Changing a nanobody against a YCII-related protein

The target is a bacterial YCII-related domain-containing protein, with this sequence: MRVMVIVKATADSEAGLMPAPDLVAAMGRFNEDLAAAGLLLAGEGVQPSSKGVRIAFDGPARSLAQGPFFPSEDLLAGFWLWQVKDLDEAVAWARRCPNPMPGPSVIEIRPLYEEADFA

The starting binder is a nanobody, numbered sequentially along its chain: QVQLVQSGGGLVQAGGSLRLSCAASVRIPLDYLMGWYRQAPGKQRELVADIAGVSNTNYADSGKGRFTISRDNAKNTVYLQMNRLKPEDTAVYYCHALGSMFRSERAWGQGTQVTVSS

A model of the two together, with the target as the first chain:
């Protein structure tokens, strides 16, 4: 199964605070472990929501809202796509992840739809 | 693919200075960790300095106060200014790029010899 693994934003990441060298290095080692295990499909950091736009759909209406957006914990700072056996494996790997933020943070794991889910 | 091309090494007297340069083949995002490592004969490769973003730096004790890492994003280039060089600084110096918080991408420069004579 594939899972999207989401690092939720914080006030610091939304303010544009860049990760420190030691944190990038620790995350690099974790990503190398993911890749060596064959489960790292993709991953990217995303810019603060102040760089983003929302398009709201309501019937024929299309309205634009320029960021920033709130609250931060409903936003993402980055994500991975992993190929895992099951959700338990994804959780086990996520528990090994260094804290990706300088303070309290959340990783959210969301399974992707697969063909088997439609049978 | 990031390819890293180094320049600026050579032979220098103790107490002298050198500036190492490392140019990337493509624009490197600011969330990449850029750095310098060195390897002396018979020793393991060791971190000298690294930089995240424009100014978030980290220095190994061996060069702290003498070495300065900097990054010019307009030129896709990272520099290591080495001052008050000692014979113990003699090594091959390697530029290093590590991808963002979410990627396993890693690249090394070709290496440049720094030799500090007494």
């Amino acid at each position: 199964m594939r899972v999207m693994v989401i690092v939720k934003a914080t006030a610091d990441s939304e303010a544009g605070l860049m990760p420190a060298p030691d944190l990038v290095a620790a995350m690099g080692r974790f990503n190398e472990d993911l890749a060596a295990a064959g489960l790292l499909l993709a991953g990217e950091g995303v810019q603060p929501s102040s760089k983003g736009v929302r398009i709201a759909f309501d019937g024929p209406a299309r309205s634009l809202a320029q960021g920033p957006f709130f609250p931060s914990e409903d936003l993402l700072a980055g994500f991975w796509l992993w190929q895992v056996k099951d959700l338990d494996e994804a959780v086990a790997w996520a528990r090994r992840c260094p804290n990706p933020m300088p303070g309290p943070s959340v990783i959210e794991i969301r399974p992707l739809y697969e063909e088997a889910d439609f049978a | 693919q990031v390819q890293l091309v180094q320049s600026g090494g050579g032979l220098v007297q103790a107490g002298g200075s050198l500036r190492l340069s490392c140019a990337a083949s493509v624009r490197i995002p600011l969330d990449y960790l850029m750095g310098w490592y060195r390897q002396a004969p018979g020793k393991q490769r060791e971190l000298v300095a690294d930089i995240a973003g424009v100014s978030n730096t980290n220095y190994a004790d061996s060069g702290k106060g003498r070495f300065t890492i900097s990054r010019d994003n307009a030129k896709n280039t990272v520099y290591l200014q080495m001052n008050r060089l000692k014979p113990e600084d003699t090594a091959v110096y390697y530029c290093h790029a590590l991808g963002s918080m979410f990627r396993s991408e890693r690249a090394w420069g070709q290496g440049t010899q720094v030799t500090v004579s007494s």

All structures and effects described here come from computation and, however plausible, have not been checked by experiment.

What happens when the starting binder takes Leu30→Tyr in CDR1 and Arg103→Tyr in CDR3? The predicted stability of the complex stays about the same. Position 103 gives up a salt bridge to target Glu44 and a backbone hydrogen bond to target Asn31, and packs instead against Asn31, Ala35 and Leu40. The binder shifts: its Tyr30 reaches target Pro21, its Asp50 pairs with target Arg29, and its Leu33 leaves the target's helix. Gains and losses seem to cancel, and the start remains the best design so far.

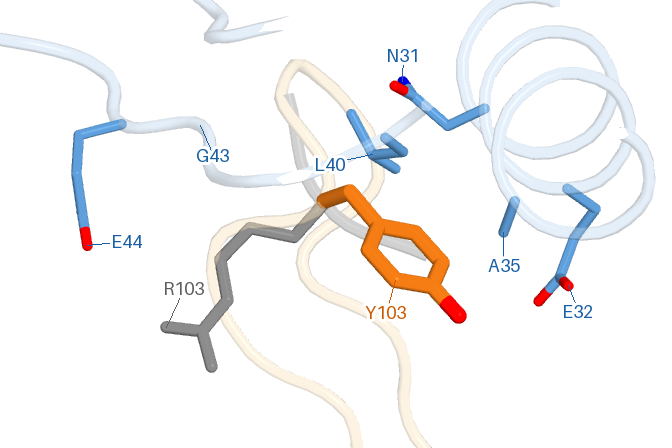
Arg103→Tyr near target Asn31, Ala35, Leu40 and Glu44, with the old side chain in gray, the new one in orange and target residues in blue. Here and below, any dashes link polar atoms that lie close in one sampled model; the text follows the consensus of the predictions, so the two can differ.

How does the binder fare with Asn56→Tyr in CDR2 plus Leu98→Phe and Ser104→Thr in CDR3? These changes are predicted to destabilize the complex and are not kept. Tyr56 covers more of the target's helix, but the binder slides. Position 98 moves from target Gly28 to Asn31, Glu32 and Ala35, position 104 moves on to Leu40 and Ala42, and binder Leu33 and Asn58 both lose target Pro21. The two new rings may be too bulky for the original fit.

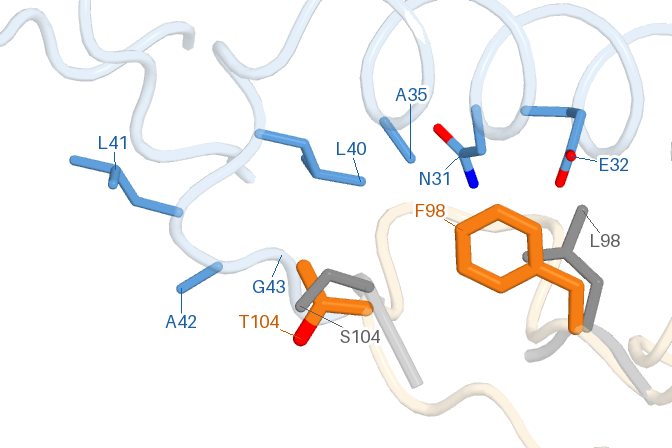
Leu98→Phe and Ser104→Thr near target Asn31, Glu32, Ala35 and Leu40, with the earlier binder superimposed on the variant's pose.

What about Asp31→Trp in CDR1 with Asn56→Met? The pair is predicted to destabilize the complex, so it is dropped. Binder Asp31 only grazes target Met18 and Val24, and the much larger tryptophan merely brushes Met18. Met56 adds target Ala20 to the existing contact with Pro21. These contacts do not explain the loss, though leaving greasy side chains exposed to water could contribute.

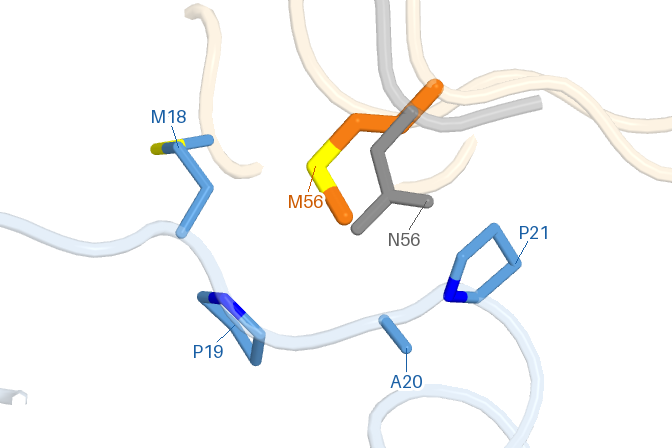
Asn56→Met beside target Met18, Pro19, Ala20 and Pro21.

Where do Asn58→Tyr in CDR2 and Gly99→Asp and Arg106→Tyr in CDR3 lead? They are predicted to destabilize the complex severely, and no reliable binding arrangement emerges. Beforehand, Asn58 rests on target Pro21, Gly99 lies just within reach of target Val24, and Arg106 forms a salt bridge with target Glu32. Removing that charge pair and placing a carboxylate near a valine are both plausible costs, but this trial cannot separate them.

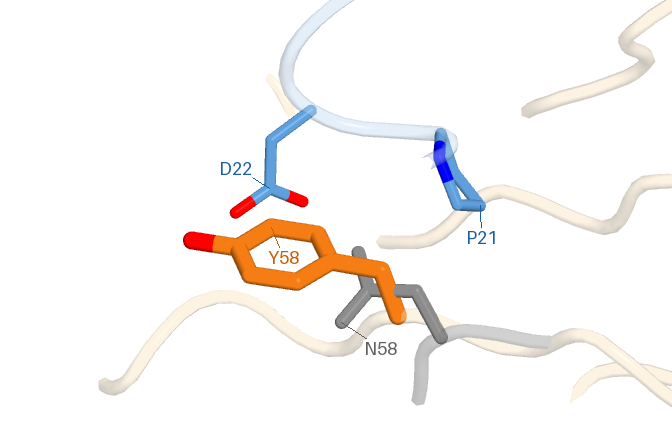
Asn58→Tyr beside target Pro21 and Asp22.

Suppose three consecutive CDR3 residues change, as Phe102→His, Arg103→Leu and Ser104→Met: what follows? A large destabilization is predicted, with no dependable placement of the binder. In the starting design, Phe102 lies against the target's strands, touching Val7, Gly43 to Gly45 and Gly78 to Trp80. Histidine is smaller and more polar, leucine cannot pair with target Glu44, and methionine needs more room beside target Asn31 and Glu32. Any of these could matter, and the start still leads.

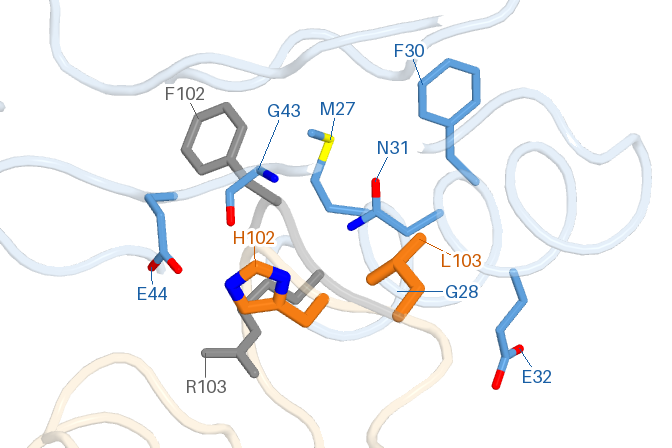
Phe102→His and Arg103→Leu near target Met27, Asn31, Gly43 and Glu44, with the variant superimposed on the earlier design's pose.

What do Leu98→Gln and Phe102→Tyr do together? They are predicted to stabilize the complex, and the variant becomes the best design so far. Like leucine, Gln98 packs against target Gly28, but its amide also forms a hydrogen bond with the backbone of target Val24. Tyr102 keeps the ring's strand contacts except Phe79, along with the backbone hydrogen bond to target Trp80. The added hydrogen bond is an attractive explanation, although neither change is tested alone.

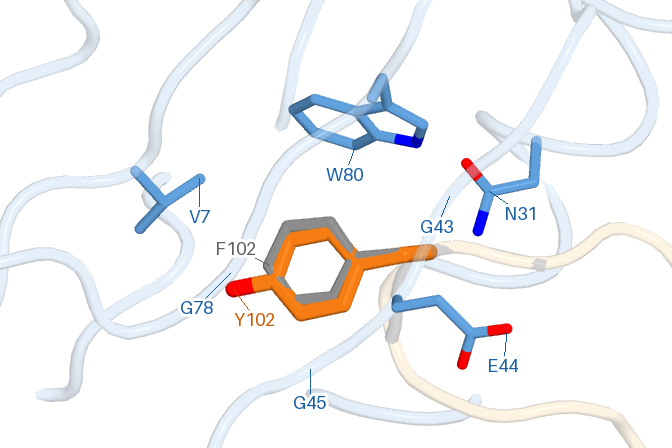
Phe102→Tyr among target Val7, Gly43, Glu44, Gly45, Gly78 and Trp80.

Starting from that design, what is the effect of Leu30→Gly, Ser100→Arg and Tyr102→Trp? The set is predicted to destabilize the complex greatly and is discarded without yielding a trustworthy structure. Binder Leu30 and Ser100 make only glancing contacts, with target Met18 and Asn31 respectively. Glycine may loosen CDR1, while arginine and tryptophan together may crowd the stretch of CDR3 that fits against the target.

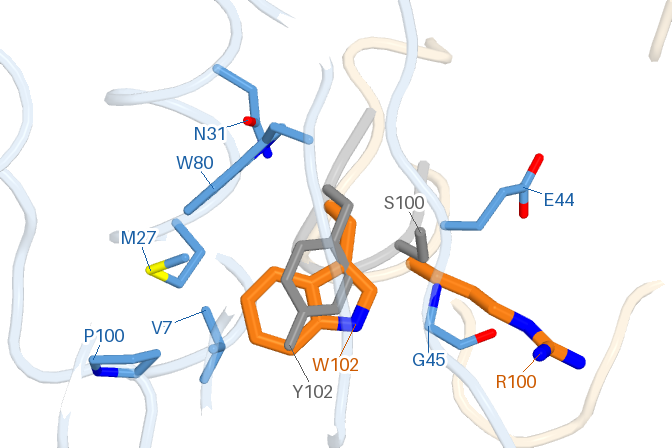
Tyr102→Trp and Ser100→Arg near target Val7, Met27, Asn31, Glu44 and Trp80.

What does Ala52→Ile in CDR2 do on its own? It is predicted to stabilize the complex, giving a new best design so far. Alanine reaches only target Pro21, whereas isoleucine also packs against Met18, Pro19 and Val24. These residues form a hydrophobic patch where a target loop runs into the helix. The gain belongs to this one change, and it probably comes from burying more of that patch.

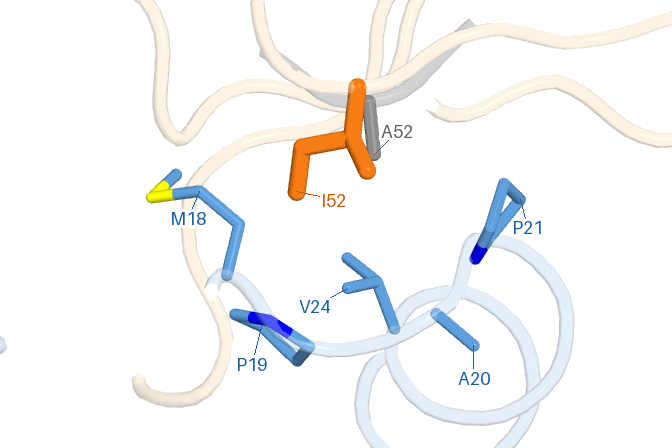
Ala52→Ile against target Met18, Pro19, Pro21 and Val24.

How does the updated binder respond to Ile52→Tyr, Gly99→Met and Tyr102→Ile? The prediction is a sharply destabilized complex with no credible docked arrangement, so none of the three is kept. Position 52 trades a compact aliphatic group for a long ring, position 99 gains a side chain near target Val24, and position 102 loses the ring that covers the target's strands. Several fits are disturbed at once, and the cause cannot be narrowed further.

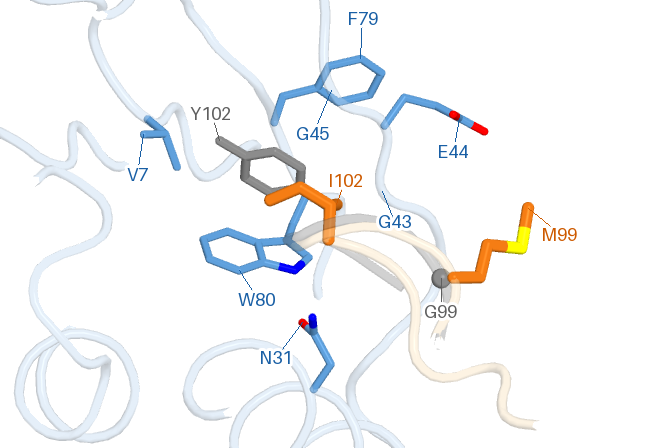
Tyr102→Ile and Gly99→Met near target Val7, Asn31, Glu44, Gly45 and Trp80.

And if Tyr102→Ile comes with Leu33→Phe in CDR1 and Ser104→Ala? This combination, too, is predicted to destabilize the complex heavily, leaving the binder's position unresolved. Leu33 normally sits against target Pro21, Val24 and Ala25, where phenylalanine may be too large, and alanine removes a hydroxyl beside target Asn31 and Glu32. Sharing Ile102 with the previous trial casts suspicion on that residue without proving it responsible.

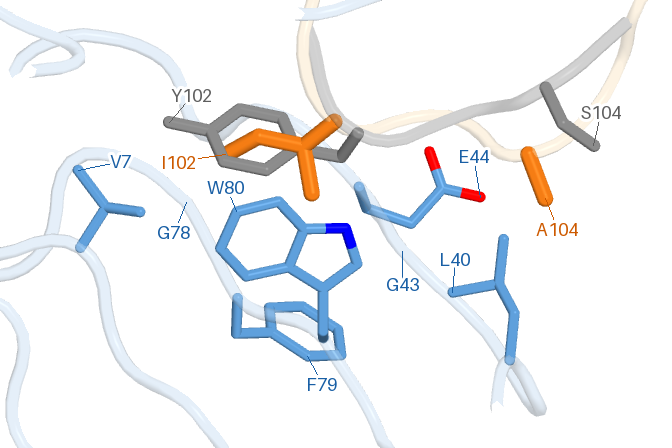
Tyr102→Ile and Ser104→Ala near target Val7, Leu40, Gly43, Glu44 and Trp80.

What comes of the single CDR3 change Met101→Leu? It is predicted to destabilize the complex strongly, and methionine stays. Leucine preserves the packing against target Pro19, Leu23, Val24 and Met27 and the backbone hydrogen bond to target Asn31, but it no longer touches target Pro100. Methionine's longer, unbranched chain apparently fills this hydrophobic pocket in a way that a branched residue of similar volume cannot.

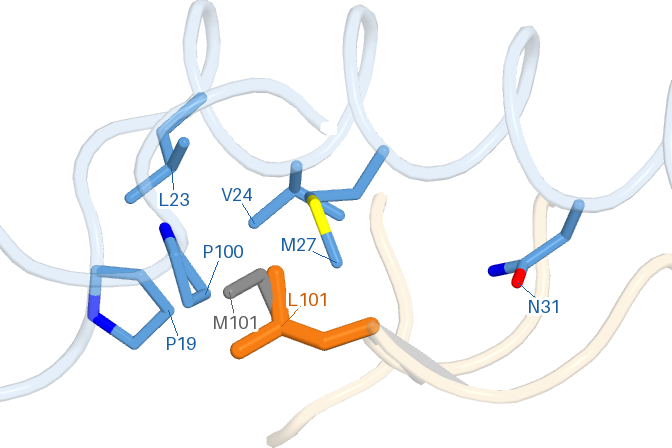
Met101→Leu among target Pro19, Leu23, Val24, Met27 and Pro100.

How do Ile52→Leu, Asn56→Asp and Arg106→Leu compare with the best design so far? They are predicted to destabilize the complex by a wide margin and are set aside. Leu52 only skims target Pro19, Pro21 and Val24, where isoleucine packs closely and also reaches Met18. Asp56 still rests on target Pro21, but Leu106 loses the salt bridge to target Glu32 and finds no lasting substitute. Looser packing and the missing charge pair may both contribute.

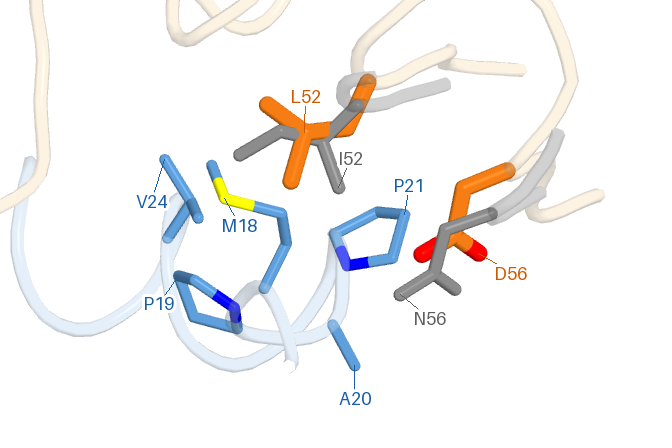
Ile52→Leu and Asn56→Asp beside target Met18, Pro19, Pro21 and Val24.

What if Ile52→Phe is combined with two returns to the starting sequence, Gln98→Leu and Tyr102→Phe? The changes are predicted to destabilize the complex, and the Ile52 design stays ahead. Phe52 misses target Pro21, and Leu98 touches target Gly28 but cannot hydrogen-bond to the backbone of Val24. Phe102 regains target Phe79 yet lacks the backbone hydrogen bond to Trp80. Binder Asp31 also comes close to target Glu44, a potentially repulsive pairing of negative charges.

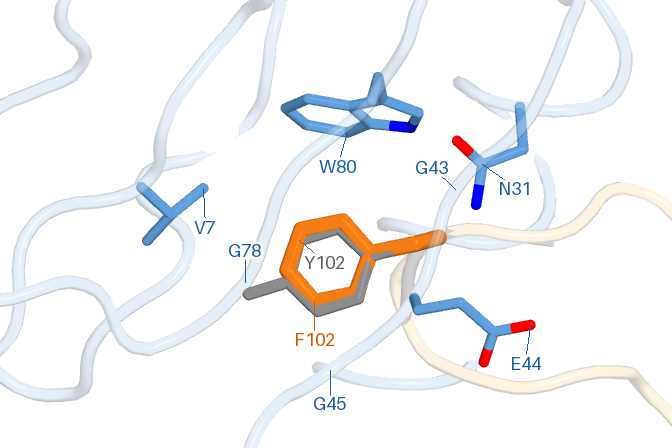
Tyr102→Phe among target Val7, Gly43, Glu44, Gly45, Gly78 and Trp80.

What is the result of Asp50→Pro in CDR2? A major destabilization of the complex is predicted, so aspartate is retained. Proline packs against target Pro21, which aspartate hardly touches, but nearby binder Ile52 loses target Met18 and Pro19. Proline restricts the backbone and has no amide hydrogen to donate, so it may distort the segment that positions Ile52. A direct contact gained can come at a neighbor's expense.

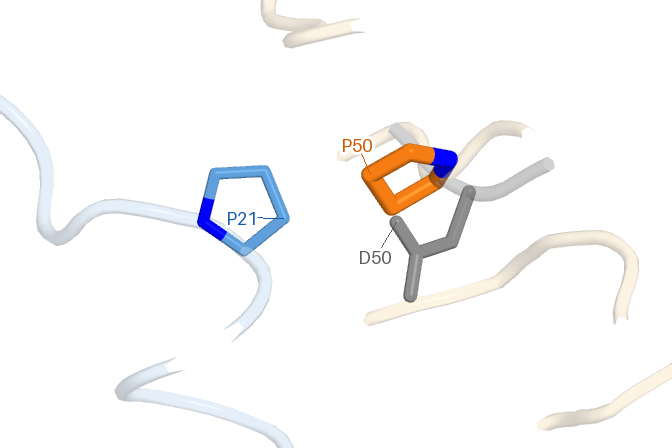
Asp50→Pro beside target Pro21.

Which way do Asn58→Asp, Ser100→Gly and Ser104→Thr move the design? Together they are predicted to stabilize the complex, and all three enter the best design so far. Asp58 keeps the contact with target Pro21. Gly100 grazes target Val24 instead of Asn31 and Gly45, and Thr104 holds on to target Asn31 while letting go of Glu32. The contacts offer no clear reason for the gain; glycine may let CDR3 bend more comfortably, but that is conjecture.

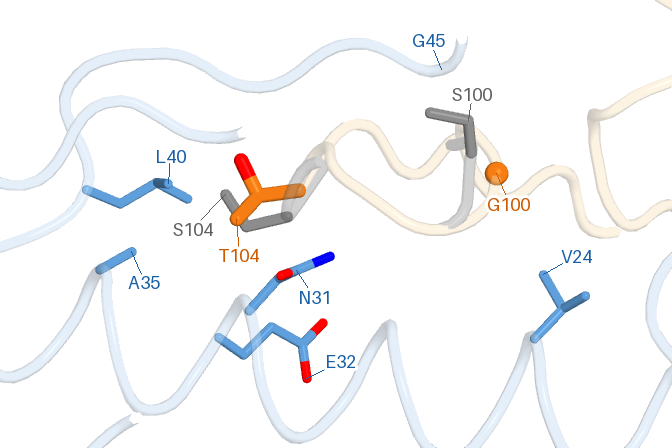
Ser104→Thr and Ser100→Gly near target Val24, Asn31, Glu32 and Gly45.

With those in place, how do Leu30→Phe and Tyr102→Trp fare? They are predicted to destabilize the complex and are not adopted. Phe30 packs against target Met18, and Trp102 adds target Phe79 to the strand contacts. However, the backbone hydrogen bonds from position 102 to target Trp80 and from binder Arg103 to target Asn31 disappear, as does the packing of binder Gln98 on target Val24. The larger ring may be nudging CDR3 out of place.

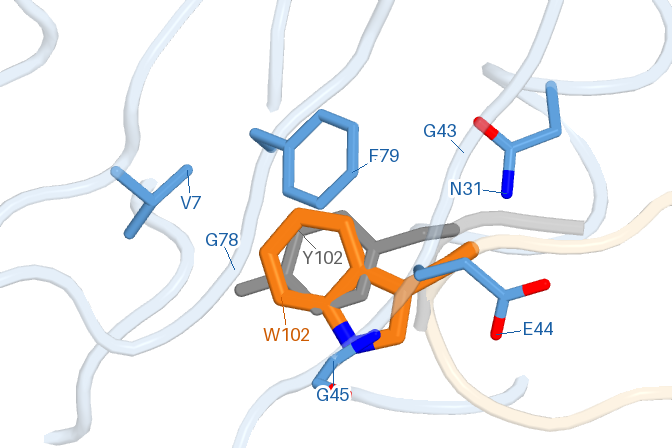
Tyr102→Trp among target Val7, Gly43, Glu44, Gly45, Gly78 and Phe79.

What does Tyr102→Ile do alongside Thr104→Asn? Destabilization is the predicted result, and the best design so far is unchanged. Ile102 touches target Gly43, Glu44 and Trp80 but falls short of Val7, Gly45 and Gly78. Its backbone bonds to target Asn31 instead of Trp80, while binder Arg103 loses its own bond to Asn31. Asn104 picks up target Leu40, which seems not to compensate. A flat ring probably suits this glycine-rich surface better than a short, branched chain.

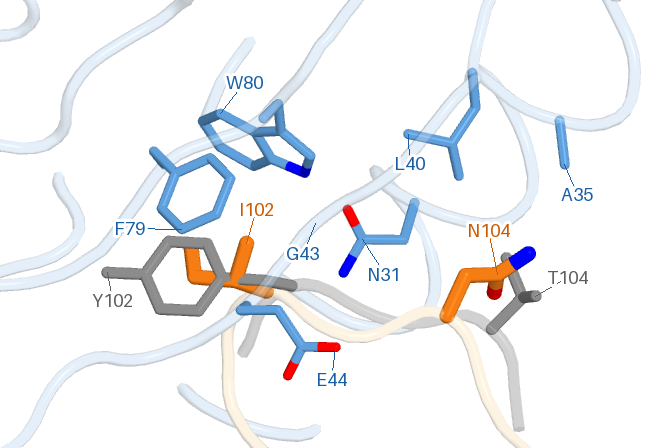
Tyr102→Ile and Thr104→Asn near target Asn31, Leu40, Gly43, Glu44 and Trp80.

How does Met101→Leu behave now that its neighbor is Gly100? It is again predicted to destabilize the complex, though less severely, and is again left out. Leucine keeps target Pro19, Val24 and Met27 and the backbone bond to Asn31, but misses Leu23 as well as Pro100. Binder Gln98 also stops packing against target Val24. Losing Pro100 in both backgrounds supports the idea that this pocket needs methionine's reach.

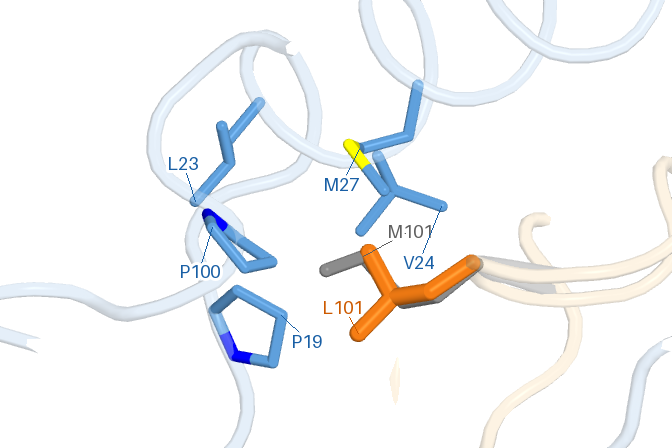
Met101→Leu among target Pro19, Leu23, Val24, Met27 and Pro100.

What happens with Arg103→Tyr by itself? The change is predicted to destabilize the complex drastically and is not kept. The binder adopts a different pose, in which Tyr103 touches only target Gly43, with neither the salt bridge to Glu44 nor the backbone bond to Asn31. Arginine therefore appears to help fix the binder's orientation. In the first trial, with Tyr30 and a different background, the same change came with new contacts that may have offset its cost.

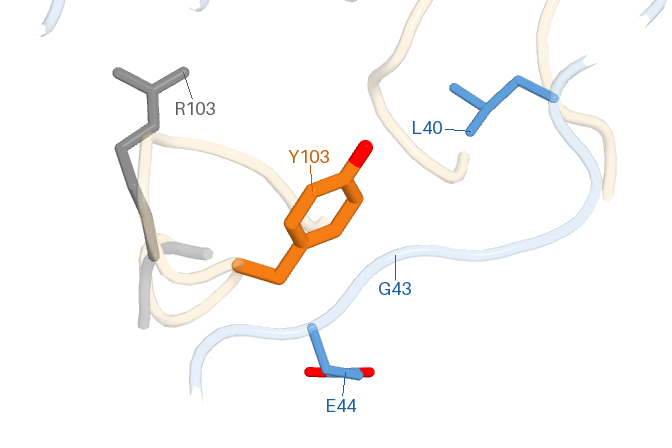
Arg103→Tyr near target Leu40, Gly43 and Glu44, with the earlier binder superimposed on the variant's pose.

The best design overall carries Ala52→Ile, Asn58→Asp, Leu98→Gln, Ser100→Gly, Phe102→Tyr and Ser104→Thr. It has a confidently modelled interface and is predicted to form a far more stable complex than the start.

Its sequence is: QVQLVQSGGGLVQAGGSLRLSCAASVRIPLDYLMGWYRQAPGKQRELVADIIGVSNTDYADSGKGRFTISRDNAKNTVYLQMNRLKPEDTAVYYCHAQGGMYRTERAWGQGTQVTVSS

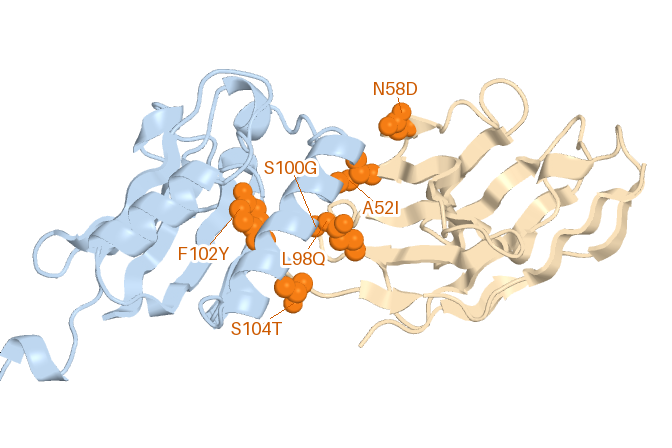
The whole final complex, with the target in pale blue, the binder in pale orange and the side chains that differ from the start as orange spheres.

For this target, the predictions favor a closely fitted CDR3. Binder position 101 does best with methionine, reaching past target Leu23 and Met27 to Pro100. Position 102 appears to want tyrosine or phenylalanine against the target's strands, with a backbone hydrogen bond to Trp80. Arginines at 103 and 106 match target Glu44 and Glu32, with firmer evidence for 103. Glutamine at 98 supplies a hydrogen bond to the backbone of target Val24, and small residues occupy 99, 100 and 104.

Around target Met18 to Ala25, the predictions favor compact hydrophobic side chains: isoleucine at binder position 52, with leucine retained at 33. Beside them, binder Asp58 rests on target Pro21 and binder Asn56 hydrogen-bonds to the backbone of target Pro19.

The clearest things to avoid, each predicted to be costly on its own, are proline at binder position 50, leucine at 101 and tyrosine at 103. Tryptophan or isoleucine at 102, rings at 52 and loss of Arg106 also look unfavorable, though they appear only alongside other changes. Extra bulk seems to pay only when it fills available space and leaves the existing hydrogen bonds and charge pairs intact.